Nanobody variants against a DUF374 domain-containing protein

How does a binder grip a surface that is partly oily and partly polar? On our target, a DUF374 domain-containing protein from Alphaproteobacteria, the site mixed aromatic and aliphatic side chains with amides and exposed backbone. Burying the oily groups is generally favorable, but polar groups that give up water need new partners.

The target sequence was: MIKKILQHEYVQEFIGWMIAFYIKICFNTSLWYMKNDEEIKKILKKNRRIIVIFWHNRLLMAAYCWNYNKPFKMLISSHRDGRIISNAVAYLGIQTIKGSSNKNKISSAKEILNNLRMHNVIGITPDGPRGPKEKIKDGIISLLKKTNATIIPLSYSAKFKFRFNSWDKFIFVTPFNKFVAVWGNAIEYNKRKKIEENLNIIQNELNRVTKLSENLSK

The starting nanobody was: EVQLVESGGGLVQAGGSLRLFCAASGFIIFFYNMAWLRQAPGKRREWVAMIRGLGLGSYADSVKDRFTISRDNAKNTVSLQMNSLKPEDTAIYFCAASKKSVPFDPSYYDHWGQGTQVTVSS

In silico complex, binder last:
Amino acid sequence: MIKKILQHEYVQEFIGWMIAFYIKICFNTSLWYMKNDEEIKKILKKNRRIIVIFWHNRLLMAAYCWNYNKPFKMLISSHRDGRIISNAVAYLGIQTIKGSSNKNKISSAKEILNNLRMHNVIGITPDGPRGPKEKIKDGIISLLKKTNATIIPLSYSAKFKFRFNSWDKFIFVTPFNKFVAVWGNAIEYNKRKKIEENLNIIQNELNRVTKLSENLSK
Amino acid sequence: EVQLVESGGGLVQAGGSLRLFCAASGFIIFFYNMAWLRQAPGKRREWVAMIRGLGLGSYADSVKDRFTISRDNAKNTVSLQMNSLKPEDTAIYFCAASKKSVPFDPSYYDHWGQGTQVTVSS
């Protein structure tokens, strides 16, 4: 029992380290281009609460898209897979906020707000953890209302990539590659528009930068 | 055994240029993000420039478009080209290395050099 638990923790930590090492190799052997990062730099100067959104399938290299002098944390599931991801991004220097079970959604929103008040930037996958692929869930609007945060979309792509046969078509990349990361325009919740209109604006901008990153990385 | 050694500092007139060099020994800079920081008299140490990967440079607003950071992984060196120098650029310049993906906070650096003095006269 005890040895099994210890081996489980060691296995998860080792897998996290291996993933982080692979990510480092991919980054350090590849050309990397940042597009429209003036927008994120401008927003960072305004002392605003900032939520970065990116698709779940872009999670692998997301840590290296953050190239700015502000603390950045990712919202990560508390499930077993979330611990592996948290370990990997921790080796890269990214702190995490654990996503709660459905009963603890209020606790997660409070933790997000507290971090935003401390001027930590929060990264969220708005289609995760269960999809559907590349569709923003209603919960993002509730979060924006509670936090009064500015959303800024982020996406990236690579010249050489594979898509897993998963719900999100997770993107796996190789070393010796070309990466293009694209920042979107900042979006604020518009009280004078319907919830669905606000969702469509966010959805369309994240899709736009995703397609642009794919076209530029060819 | 781990060492970062800066060179190329000196006295220069405003509008002039200098190139700083940082040689690393005891570790391979390929696995590190490399940075330059500076400390002016009576001020806190501040971040100047960082290079990640093959050429992804980031710069403080005060030096953007005037300074260029570069790395040579084969020679295990980092350099900082400083153009259009101003008296406010006068400081001790430090080379630093971090394994973290975004190491702007000085507490995140694993290795530091001793620094090289840059003085810009008006």

Residues were numbered sequentially along each chain, not by an antibody scheme. All the complexes were computed, so structures and binding outcomes alike were predictions rather than measurements.

The first step changed binder Leu56 to Val in CDR2, where the leucine rested against target Phe27 and Asn67. With this substitution applied, predicted binding was reduced. The variant had no reliable pose, but the shorter, beta-branched valine may have lacked the necessary reach.

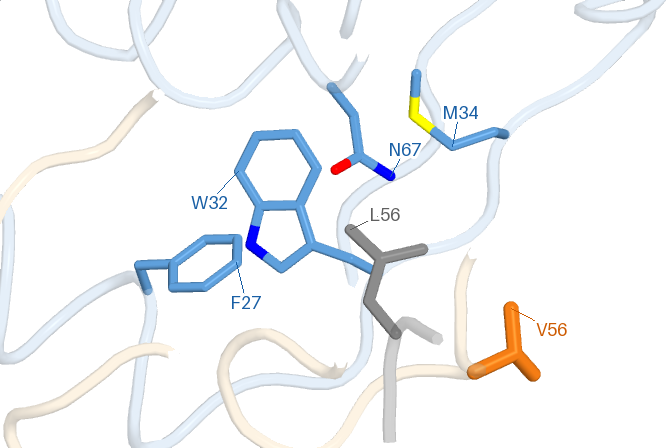
Leu56 to Val, with the old side chain in gray, the new one in orange, and target Phe27, Trp32, Met34 and Asn67 in blue. Here and below, any dashes link polar atoms that lie close in one sampled model; the discussion ignores those that don't recur across predictions.

Next came binder Met50 to Leu, at a CDR2 position that only grazed target Asn67. This left the binder holding on about as tightly in the prediction, and methionine stayed. Leucine also just brushed Asn67, so one marginal nonpolar contact had apparently replaced another.

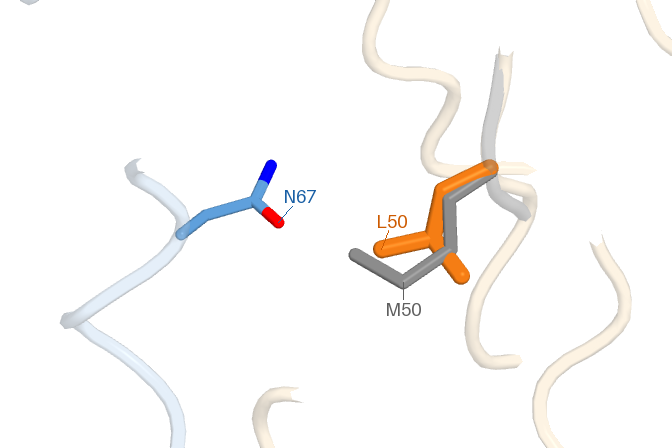
Met50 to Leu, beside target Asn67.

Binder Gly57 to Arg altered another CDR2 residue at the fringe of target Asn67. This variant was predicted to be a far weaker binder than the start, and it could not be placed with confidence. Perhaps the loop needed glycine's backbone freedom or had no room for a large charged group.

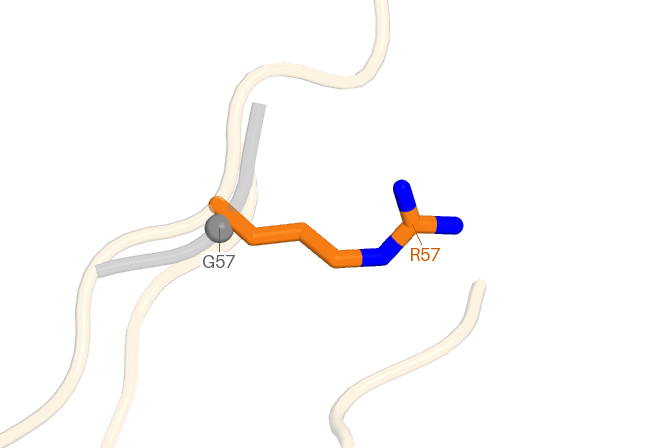
Gly57 to Arg, laid onto the earlier pose, with no target residue close enough to draw.

In CDR3, binder Phe104 to Glu replaced a ring lying against target Tyr68 and Asn69. Given this substitution, binding was expected to diminish. No dependable pose emerged, though a carboxylate, costly to remove from water, was plausibly a poor substitute for that ring.

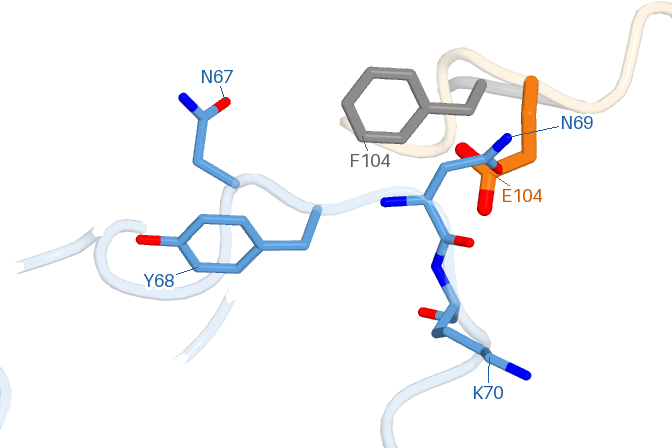
Phe104 to Glu, laid onto the earlier pose, near target Asn67, Tyr68, Asn69 and Lys70.

Binder Phe104 to Ser, again made from the start, put a small neutral residue in place of the same ring. With serine there, modelled binding was reduced. The pose was again uncertain, but the result suggested that losing the ring mattered even when no charge was added.

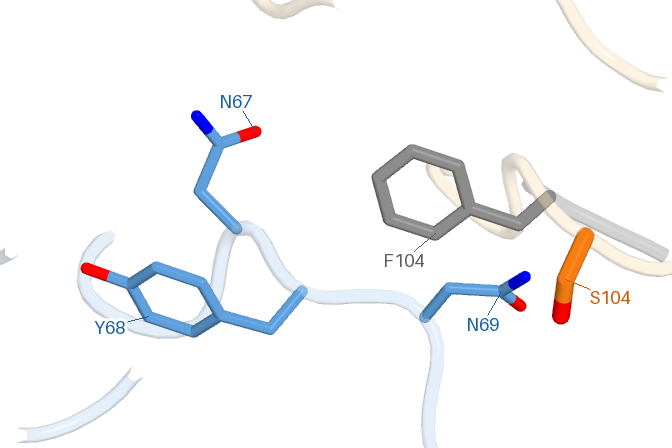
Phe104 to Ser, laid onto the earlier pose, near target Asn67, Tyr68 and Asn69.

In CDR1, binder Phe31 to Met changed a residue that leaned on Ile25 in a target helix. The prediction had this variant binding more tightly, and it became the best design so far. Methionine kept Ile25 and also reached target Lys24 and Asn28, while binder Lys100 gained contact with target Leu92. A flexible chain probably followed the helix surface better than a rigid ring.

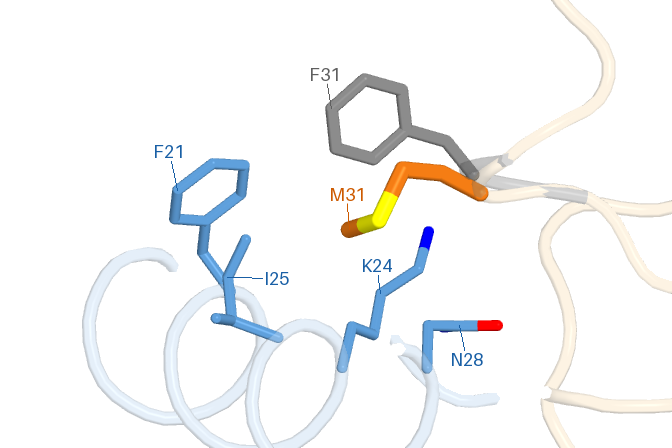
Phe31 to Met, with target Phe21, Lys24, Ile25 and Asn28.

Then came binder Ser101 to Thr in CDR3. The serine touched target Tyr64 and Leu92, and both its backbone and its hydroxyl hydrogen-bonded to the Leu92 backbone. The variant was essentially no different from the best design so far in predicted binding, so serine remained. Threonine preserved all these interactions, and its extra methyl seemingly added little.

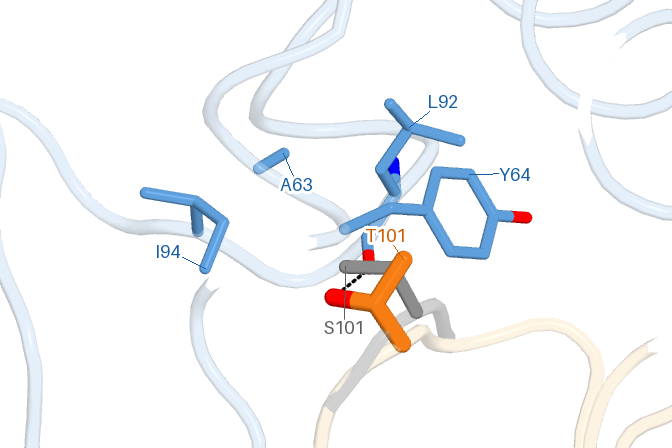
Ser101 to Thr, with target Ala63, Tyr64, Leu92 and Ile94.

Next door, binder Val102 to Tyr enlarged a side chain nestled against target Trp66 and Ile94. Given tyrosine, the model expected improved binding, and the substitution was carried forward. The packing partners were unchanged, so the likely explanation was that a broad ring covered them more fully.

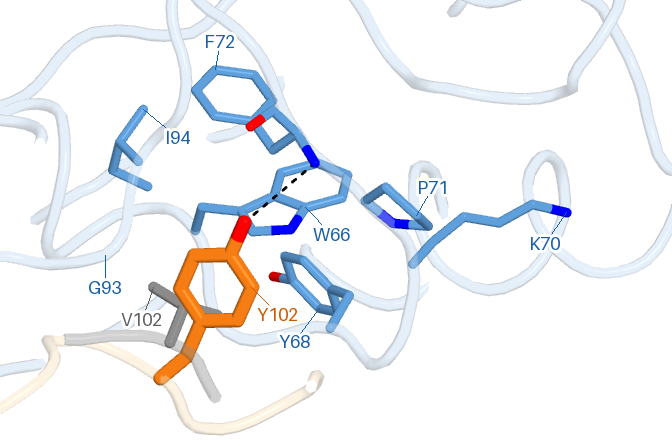
Val102 to Tyr, amid target residues including Trp66, Lys70, Phe72 and Ile94.

Back in CDR1, binder Phe30 to Leu exchanged a ring that sat against target Asn28. With leucine in place, predicted binding fell sharply, and phenylalanine was retained. There was no trustworthy pose to inspect, but a flat aromatic face may have fitted against the amide in a way that a branched chain could not.

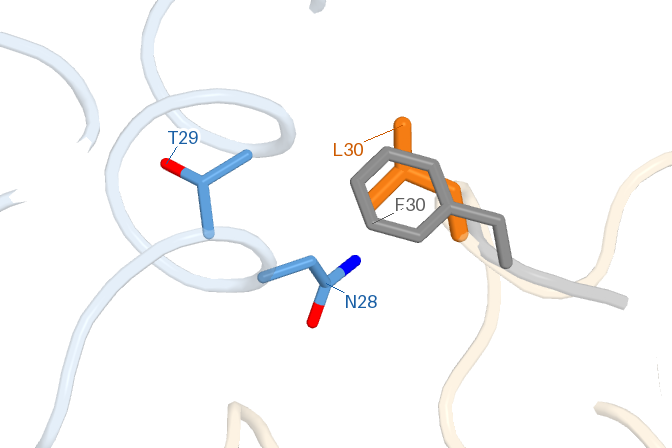
Phe30 to Leu, with target Asn28 and Thr29.

Binder Met50 to His returned to the methionine that skimmed target Asn67. This left the binder gripping more tightly in the model, and histidine was adopted. It hydrogen-bonded to Asn67, which probably explained the gain, since neither methionine nor leucine had done so. Binder Arg52 also gained a hydrogen bond to the target Trp66 backbone, and binder Phe104 reached Asn67. Meanwhile, binder Leu54 lost target Asn28, and binder Lys99 lost its backbone bond to target Lys24.

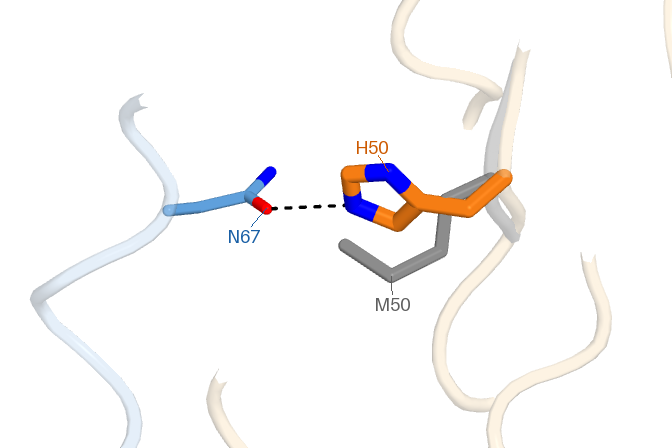
Met50 to His, beside target Asn67.

Binder Ser58 to Asn changed a CDR2 residue that also hydrogen-bonded to target Asn67. In computed binding, this variant was about level with the best design so far, and it was not kept. Asparagine bonded to the backbone of Asn67 instead, apparently an even trade.

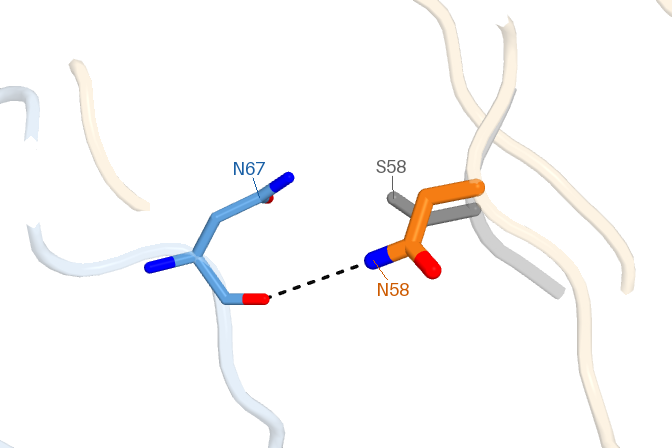
Ser58 to Asn, beside target Asn67.

Binder Pro103 to Ala involved a CDR3 residue with no consistent target contact. Given alanine, binding was expected to improve, and this became the best design so far. Alanine made no lasting contact either, but the interface shifted. Binder Leu54 regained target Asn28, and binder Leu56 settled against target Phe27 and Trp32. Binder Arg52 lost its packing with target Tyr64 and its bond to the Trp66 backbone, while binder Tyr102 lost a bond to the target Lys70 backbone. Removing proline may have let the loop relax, although these mixed changes did not clearly explain the result.

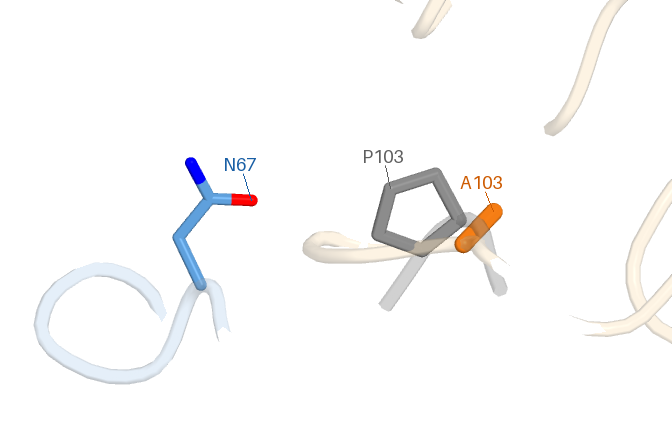
Pro103 to Ala, with target Asn67.

Binder Lys99 to Gly removed the side chain of a CDR3 residue whose backbone was again hydrogen-bonded to target Lys24. With this substitution applied, predicted binding was roughly maintained, and lysine stayed. The bond survived, presumably because it needed no side chain. Binder Ser101 picked up target Ala63, while binder Leu54 and Leu56 lost the contacts they had just gained.

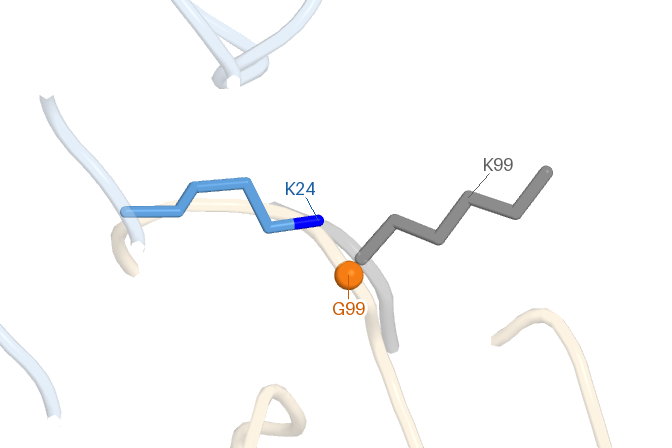
Lys99 to Gly, beside target Lys24.

Binder Phe104 to Ile replaced the ring that now spanned target Asn67, Tyr68 and Asn69. This left the binder holding far less tightly in the prediction, so it was set aside. Isoleucine touched target Tyr68, Asn69, Lys70 and Pro71 but not Asn67. Binder Asp61 formed a salt bridge with target Lys45, and binder Arg52 regained its bond to the target Trp66 backbone, while binder Leu54 and Leu56 lost target Asn28 and Phe27, respectively. Taken with glutamate and serine, this suggested that the site favored the ring's shape over hydrophobicity alone.

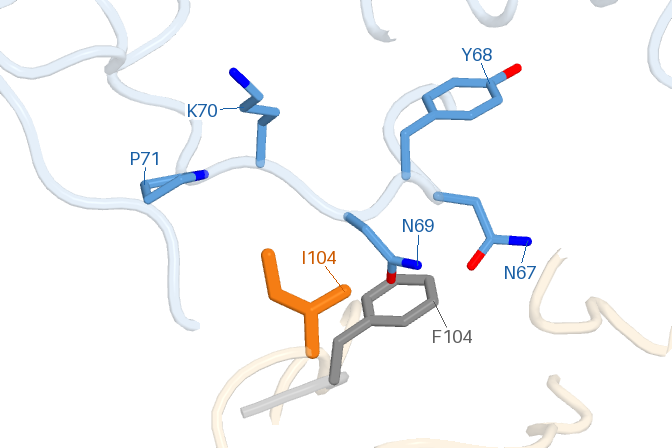
Phe104 to Ile, with target Asn67, Tyr68, Asn69, Lys70 and Pro71.

Binder Tyr102 to Lys changed a residue that lay against target Trp66 and Ile94 and by now hydrogen-bonded to the target Phe72 backbone. The variant was predicted to be a much weaker binder than the best design so far. Lysine merely brushed target Pro71, Leu92 and Gly93. Binder Ser101 gained packing with Leu92, but binder Leu54 lost target Asn28, and binder Leu56 lost target Phe27 and Trp32. A charged chain probably suited this hydrophobic patch less well than either valine or tyrosine.

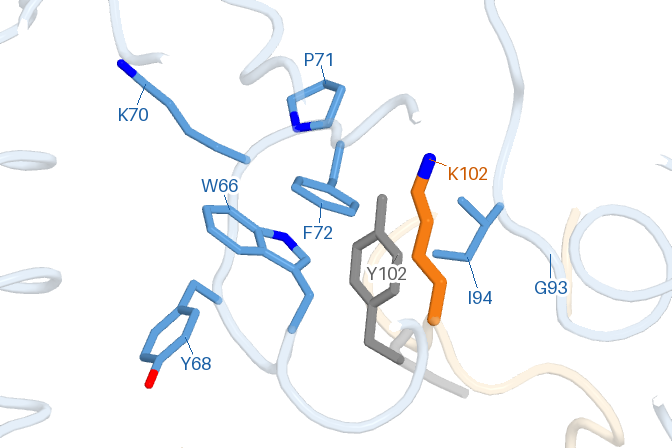
Tyr102 to Lys, amid target residues including Trp66, Pro71, Phe72 and Ile94.

The best design overall carried Phe31 to Met, Met50 to His, Val102 to Tyr and Pro103 to Ala, and it ranked far above the start in predicted binding, with a confidently modelled interface.

Its sequence was: EVQLVESGGGLVQAGGSLRLFCAASGFIIFMYNMAWLRQAPGKRREWVAHIRGLGLGSYADSVKDRFTISRDNAKNTVSLQMNSLKPEDTAIYFCAASKKSYAFDPSYYDHWGQGTQVTVSS

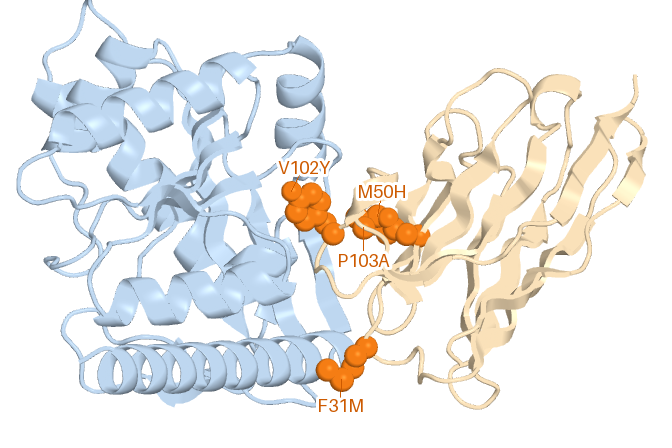
The whole final complex, with the target in pale blue, the binder in pale orange, and side chains that differ from the start as orange spheres.

So what did this target want from a binder? The predictions favored aromatic rings at binder positions 30, 102 and 104, lying respectively against target Asn28 and Thr29, Trp66 and Ile94, and the loop from Asn67 to Asn69. They favored flexible methionine at binder position 31 along the target helix, and hydrogen-bonding side chains at 50 and 58 around target Asn67. A small hydroxyl residue at 101 suited the target Leu92 backbone, while leucine at 56, glycine at 57 and alanine at 103 were preferred to the alternatives tried. Binder Arg52, Leu54 and Lys100 also lined the interface but were never varied. The predictions argued against shortening Leu56, introducing the charged residues tried at 57, 102 and 104, and treating an aliphatic side chain as the equal of a well-seated ring.